# A nanobody against Ruoffia thioredoxin, residue by residue

The starting design is a nanobody that sits across an acidic helix of the thiol reductase thioredoxin from Ruoffia. CDR1 and CDR2 cover the helix, CDR3 runs alongside it to a nearby strand, and the framework meets a separate loop.

Target sequence: MTAEENVFLEIVQDFTELSPTEADELLSNEEGTIVFIGRPTCPYCRKFAPKLHKVSTEHKVQVNFVNSEHPDYTDELKDFREKYGVPTVPGILYADGNDVKVRCDSSMTEEEIASFVEAS

Starting nanobody: QVQLQESGGGLVQSGGSLRLSCAASRNISDFFSIGWYRQAPGNQRELVASIFRNGRIYYVDSVKGRFTISRDIAENTVYLQMNSLNPEDTAVYYCKGLLKYNGRVTVYWGKGTQVTVSS

Here is the predicted structure of the unmutated complex.
Amino acid sequence: MTAEENVFLEIVQDFTELSPTEADELLSNEEGTIVFIGRPTCPYCRKFAPKLHKVSTEHKVQVNFVNSEHPDYTDELKDFREKYGVPTVPGILYADGNDVKVRCDSSMTEEEIASFVEAS
Amino acid sequence: QVQLQESGGGLVQSGGSLRLSCAASRNISDFFSIGWYRQAPGNQRELVASIFRNGRIYYVDSVKGRFTISRDIAENTVYLQMNSLNPEDTAVYYCKGLLKYNGRVTVYWGKGTQVTVSS
């Protein structure tokens, strides 16, 4: 486990870790749900997570986290990613009341992330 | 203030059955979901089964057809009926509750109950 991976793990400890099934149920039934899907071994996830964390803290929005490399959820992760169209990580998903929006773009700025989750 | 307490674990032979109970200190219909997780030594905690407020039930493939999750609102209890047990089911079983209130999700865990399946 590298120092960069440990920083990622510290960041996501402030998020609410959910199974893919729990995340799916929240996204499908609860407006305003924010889900971040990623893993510590992904450099793009390590680039994205601190920006998301800052948005979460500054705008006081709760982020739910799904670990894309969880060894016990392989089929559930596949089903989740197919259902919502998550071809790569990092992914951010937002339930806006009508649809679940998805962006898989580690280059999003903090302002773009805040706009995506309707926090700004 | 919210507490979940598991019971019903124990030692059972392969092919046997156990029923686990998760008693909640508040109305179980208030939870967005209540589920069972398990953890064998050296492994991460894994989902086994969940029951959601809307009545949806989920099982991981390895327990489908053998385990049944149910709830009894009057008893404030969620059950896991485990049939056709095999040694791979040996683990500490934990109850997990998700409460959603005013846009926030809060996670509550029980203390766990040991299930040991001997061959």
């Amino acid at each position: 486990m590298t120092a960069e991976e440990n920083v990622f793990l510290e960041i996501v400890q402030d998020f609410t870790e959910l199974s893919p099934t729990e995340a799916d149920e929240l996204l499908s039934n609860e407006e305003g749900t924010i889900v971040f899907i990623g893993r510590p071994t992904c450099p793009y996830c390590r680039k994205f997570a601190p920006k998301l964390h800052k948005v979460s803290t500054e705008h006081k929005v709760q982020v739910n986290f799904v670990n894309s490399e969880h060894p016990d959820y392989t089929d559930e992760l596949k089903d989740f990613r197919e259902k919502y169209g998550v071809p790569t990580v990092p992914g951010i998903l937002y339930a806006d009341g009508n649809d679940v929006k998805v962006r898989c773009d580690s280059s999003m700025t903090e302002e773009e992330i805040a706009s995506f989750v309707e926090a700004s | 203030q919210v507490q979940l307490q598991e019971s019903g674990g124990g030692l059972v032979q392969s092919g046997g059955s156990l029923r686990l109970s998760c008693a909640a200190s508040r109305n179980i219909s208030d939870f967005f979901s209540i589920g069972w997780y398990r953890q064998a030594p050296g492994n991460q905690r894994e989902l086994v089964a969940s029951i959601f407020r809307n009545g949806r039930i989920y099982y991981v493939d390895s327990v489908k057809g053998r385990f049944t999750i149910s709830r009894d609102i009057a008893e404030n209890t969620v059950y896991l009926q485990m049939n056709s047990l095999n040694p791979e089911d040996t683990a500490v079983y934990y109850c997990k509750g998700l409460l959603k209130y005013n846009g926030r999700v809060t996670v509550y865990w029980g203390k766990g109950t040991q299930v040991t399946v001997s061959s």

Residues are numbered sequentially along each chain, with no antibody numbering scheme. All structures and binding effects here are computed, and only experiments could confirm them. Each mutant is built on and compared with the baseline, the best design up to that point.

## CDR3 and the edge of CDR2

The first mutation is V105D. In CDR3, V105 rests against target L26 and makes a backbone hydrogen bond to target Q62. Should aspartate replace it, recognition of the target is predicted to deteriorate sharply. No reliable binding arrangement emerges, so there are no new contacts to inspect. A carboxylate probably pays heavily to shed its water beside a leucine, particularly on an acidic surface.

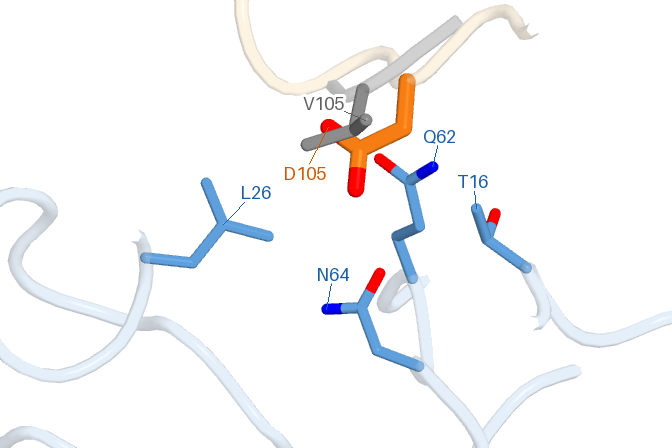
V105D near target T16, L26, Q62 and N64, with the old side chain gray, the new one orange and the target's residues blue. Here and below, any dashes link polar atoms that lie close in one sampled model; only those that persist from model to model count as bonds in the text.

N102G removes a CDR3 side chain that has no lasting contact with the target. This mutant is expected to associate about as readily as the baseline, which stays in place. Glycine makes no steady contact either, and the backbone hydrogen bond from binder L47 to target Y73 drops out. The asparagine appears to contribute little.

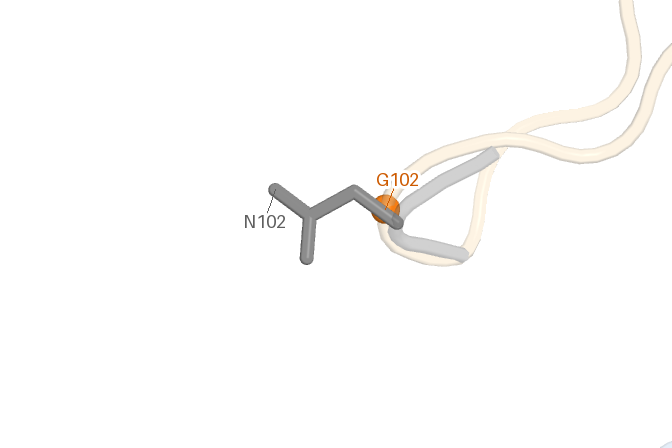
N102G, with no target residue close enough to be drawn.

The next mutant combines Y58R and V105P. Y58 in CDR2 lies against target T21 and E76 and hydrogen-bonds to E76, while V105 meets target L26 and Q62. The predicted effect on binding is unfavorable. R58 forms a salt bridge with target E76 and a hydrogen bond to the target D72 backbone, but leaves T21. P105 keeps the valine's contacts. The whole nanobody shifts, and its Y37 trades a hydrogen bond to target E22 for one to Y73. Neither mutation can be blamed alone, but a new salt bridge evidently does not guarantee a better prediction.

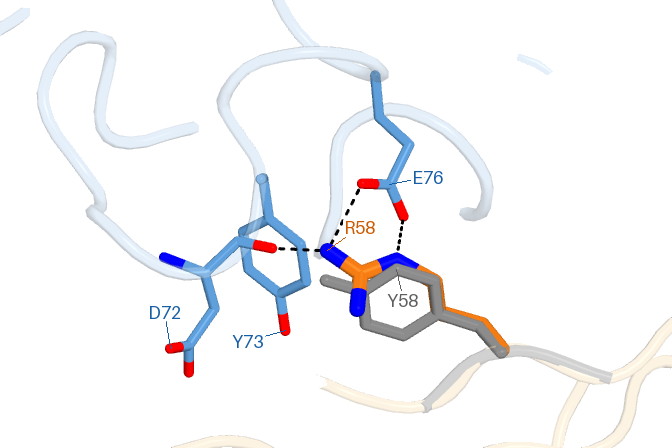
Y58R near target D72, Y73 and E76, with the old binder laid onto the new pose.

V105I adds a carbon to the side chain beside target L26 and Q62. My read of the prediction is that there is probably no real difference in affinity, so valine stays. I105 makes the same contacts, while binder Q44 and L47 loosen their hold on target H70 and Y73. The extra carbon seems to find no new partner in this setting.

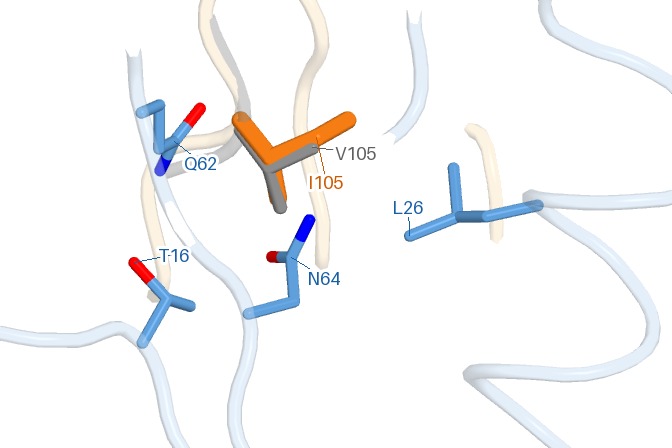
V105I near target T16, L26, Q62 and N64.

## The rings over the acidic helix

F52E changes a CDR2 phenylalanine that lies across target T21, E22 and E25. With glutamate here, modelled recognition deteriorates greatly. The mutant has no dependable placement on the target. Glutamate side chains have nonpolar stems on which a ring can rest, and this mutation probably gives up that fit while putting a negative charge beside two others.

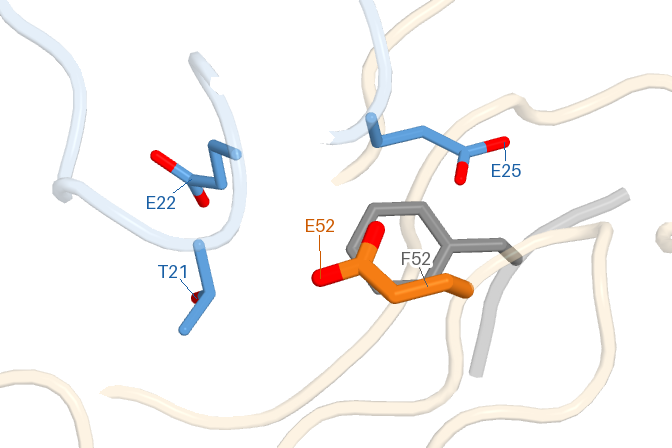
F52E near target T21, E22 and E25.

F32Y adds a hydroxyl to the CDR1 ring that touches target E25, L26 and E30. The mutant is predicted to associate less readily than the baseline. Y32 stays against target E25 and L26 and hydrogen-bonds to E30, but binder R53 loses its salt bridge to that same glutamate. CDR3 picks up some contacts while the framework loses others. The hydroxyl may be competing with a more valuable partner for target E30.

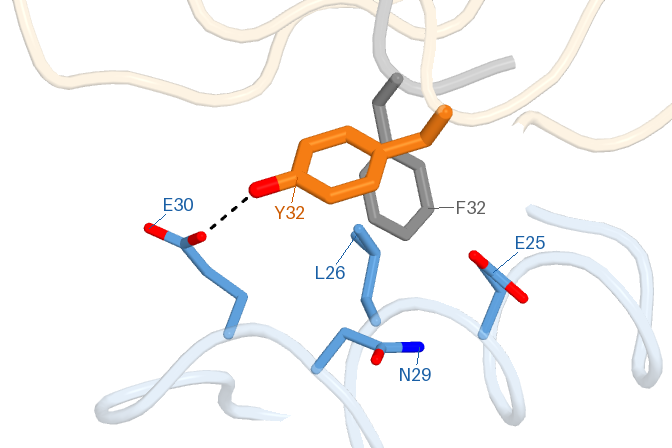
F32Y near target E25, L26, N29 and E30.

## The stem and tip of CDR3

L98K and V107T come together. L98 sits against target L18 and E22, and V107 only grazes target T16. The computed verdict on binding is strongly unfavorable, and the complex cannot be modelled with confidence. Lysine might seem a natural partner for target E22, but it would also bring a charge up against L18. That is a plausible cause, although V107T could contribute.

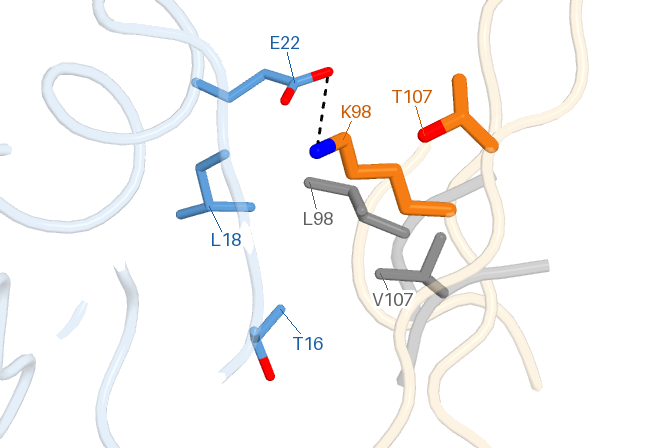
L98K and V107T near target T16, L18 and E22.

Another mutant pairs Y58H with L98K, altering the tyrosine at target T21 and E76 and the leucine at target L18 and E22. I read this prediction as a probable large loss in affinity. Again no trustworthy arrangement is found. Suspicion falls on L98K because both mutants share it, but it is never tested alone.

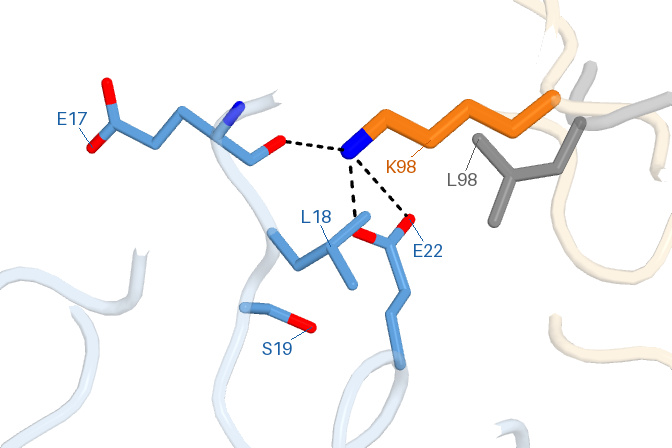
L98K near target E17, L18, S19 and E22.

N102G and G103R change the tip of CDR3, where N102 has no stable target contact and G103 just brushes target Q62. Should both be made, recognition is expected to improve, and this mutant becomes the baseline. G102 still has no steady partner, whereas R103 reaches target G32. Since N102G alone makes little difference, the arginine is the likelier source of the gain, perhaps helped by a flexible neighbor. Its length and positive charge should suit an acidic surface.

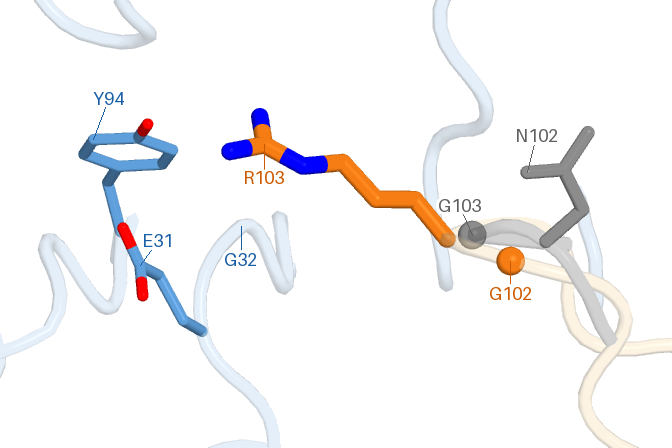
G103R and N102G near target E31, G32 and Y94.

## Along the helix and its flanks

On this baseline, Y58N and V107Q replace the tyrosine at target T21 and E76 and the valine at the fringe of target T16. The mutant is computed to associate less readily than the baseline. N58 retains target T21 but loses E76, Q107 settles against target T16, and binder Y37 no longer hydrogen-bonds to target E22. Asparagine may be too short to span the tyrosine's site, though the two mutations cannot be separated.

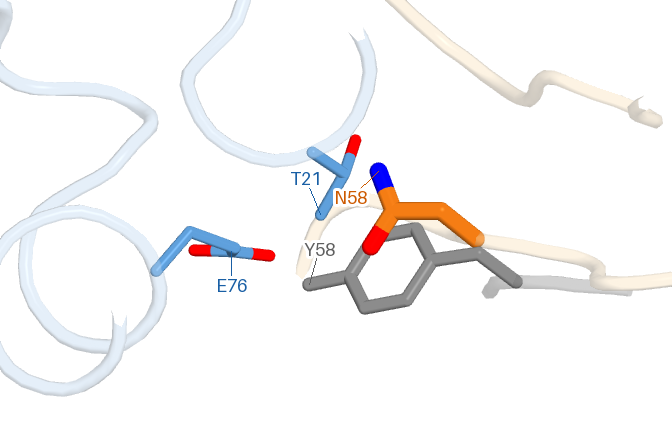
Y58N near target T21 and E76.

F32L exchanges the ring covering target E25, L26 and E30 for a branched aliphatic side chain. The call on predicted binding is unfavorable. L32 reaches only target L26, and binder R56 no longer lies closely against target E25. Taken with F32Y, this suggests that the site prefers a broad, flat side chain without a polar tip.

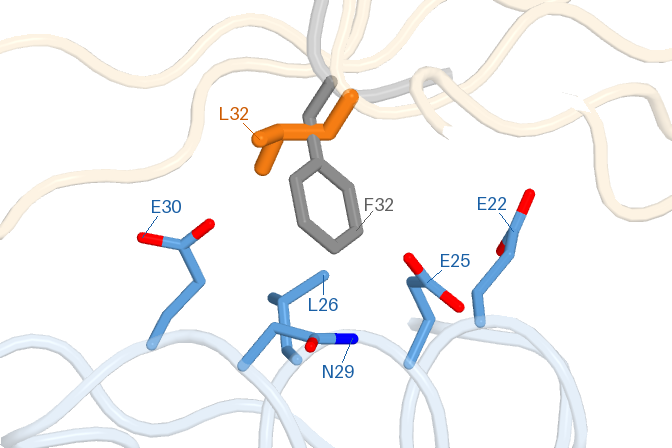
F32L near target E22, E25, L26, N29 and E30.

L98I moves the branch point of the side chain that touches target L18 and E22. Here the modelling points to a probable gain in affinity, and the mutation joins the baseline. I98 keeps target E22 and lets go of L18. The new contacts are in the framework: binder Y37 closes onto target E22, L47 meets target S19, and the R45 backbone hydrogen-bonds to target H70. The altered shape may let the framework seat more closely, so it pays to look beyond the mutated residue.

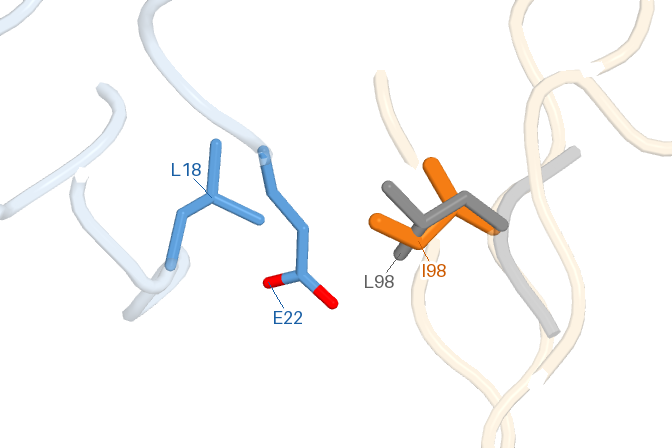
L98I near target L18 and E22.

Y58R now appears alone, replacing the tyrosine that spans target T21 and E76. With this change, predicted recognition deteriorates severely. R58 touches target T21 but forms no salt bridge with E76. Binder Y37 and L47 lose their close fit against target E22, and L47 also leaves S19. Every mutant that replaces Y58 has fared worse, which suggests that the rigid ring and its hydroxyl steady this flank in a way that charge cannot.

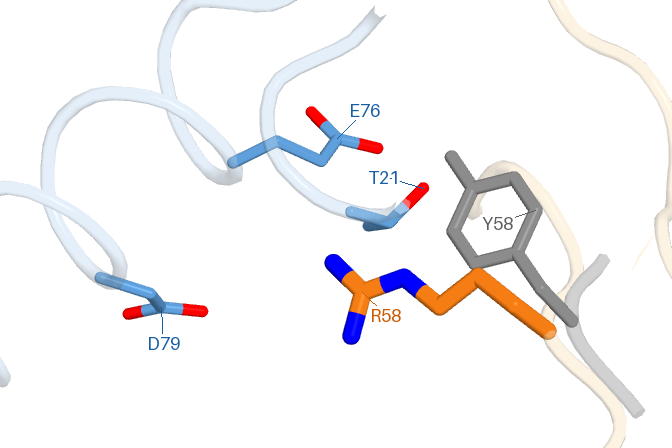
Y58R near target T21, E76 and D79.

## Positions facing E22, L26 and E25 of the target

K96Y replaces the CDR3 lysine that forms a salt bridge with target E22. This mutant is expected to associate far less readily than the baseline, and no convincing bound structure results. Target E22 is surrounded by binder side chains, so it probably needs a countercharge. Tyrosine removes that charge and may also crowd the site.

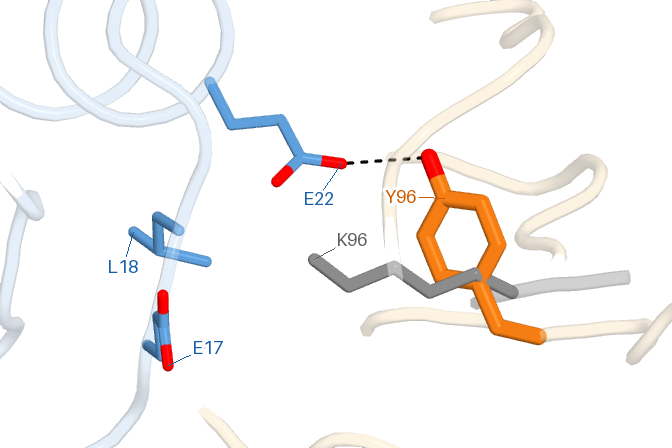
K96Y near target E17, L18 and E22.

V105I returns on the current baseline, where the valine touches target L26 and Q62 and hydrogen-bonds to Q62 through its backbone. The computed effect on binding is favorable, and the mutation is carried forward. I105 keeps target L26 and the hydrogen bond, and now also reaches target T16 and L18. Binder R103 exchanges hydrogen bonds to the target backbone at G32 and V117 for a salt bridge with E31, while binder K100 leaves target L26. The same mutation was neutral earlier. Possibly L98I opens room beside target L18 for the extra carbon, although the CDR3 tip has also changed since then.

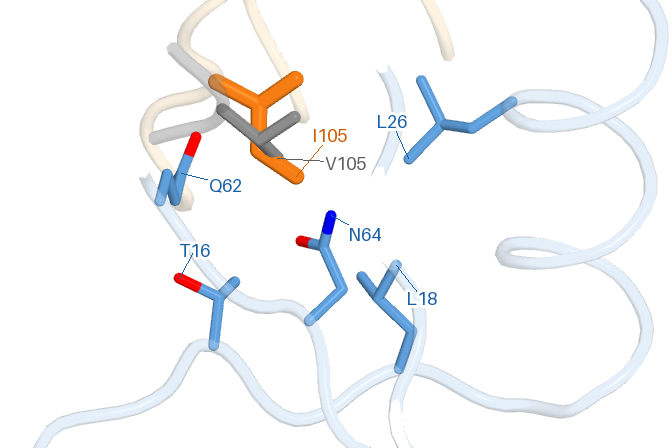
V105I near target T16, L18, L26, Q62 and N64.

N54T changes a CDR2 asparagine that hydrogen-bonds to target E25. My reading is that predicted affinity probably does not really change, so asparagine remains. T54 makes the equivalent bond, and binder R103 slips away from target G32. Either small hydrogen-bond donor seems adequate here.

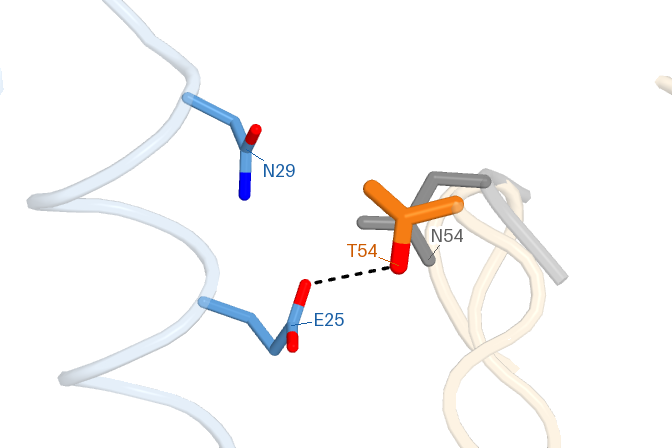
N54T near target E25 and N29.

## What the target asks of a binder

The best design carries L98I, N102G, G103R and V105I. Its interface is modelled with confidence, and it is predicted to bind far better than the starting design.

Final nanobody: QVQLQESGGGLVQSGGSLRLSCAASRNISDFFSIGWYRQAPGNQRELVASIFRNGRIYYVDSVKGRFTISRDIAENTVYLQMNSLNPEDTAVYYCKGILKYGRRITVYWGKGTQVTVSS

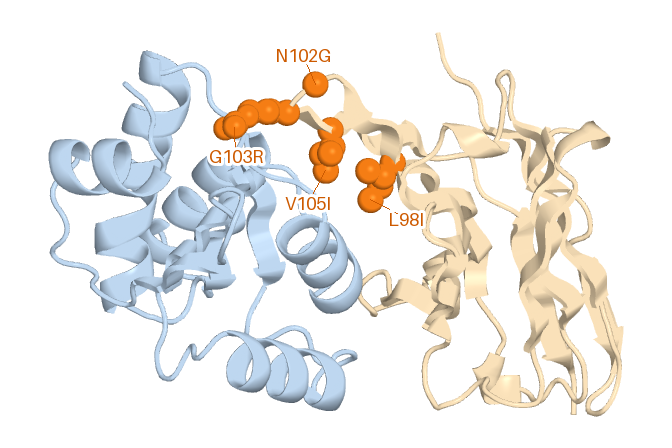
The whole final complex, with the target pale blue, the binder pale orange and the side chains that differ from the start as orange spheres.

The predictions favor a binder that covers the acidic helix with rings and meets its carboxylates with well-placed positive charges. The rings are F32 over target E25, L26 and E30, F52 over target T21, E22 and E25, and Y58 between target T21 and E76. Among the charges, binder K96 pairs with target E22 and R103 with target E31. Binder R53 and K100 pair with target E30, and R56 with target D24 and E25, though these positions were never varied.

Around target L18 and L26, the models prefer branched nonpolar side chains, with isoleucine at binder positions 98 and 105 working best together. Position 54 accepts either asparagine or threonine as a donor to target E25, and position 102 needs no side chain.

The changes to avoid, on these predictions, are an acid at binder position 52 or 105, tyrosine in place of K96, a hydroxyl or a smaller side chain at 32, replacement of Y58, and probably lysine at 98. Although the target surface is acidic, added positive charge appears to help only where it does not displace a well-fitted ring or nonpolar side chain.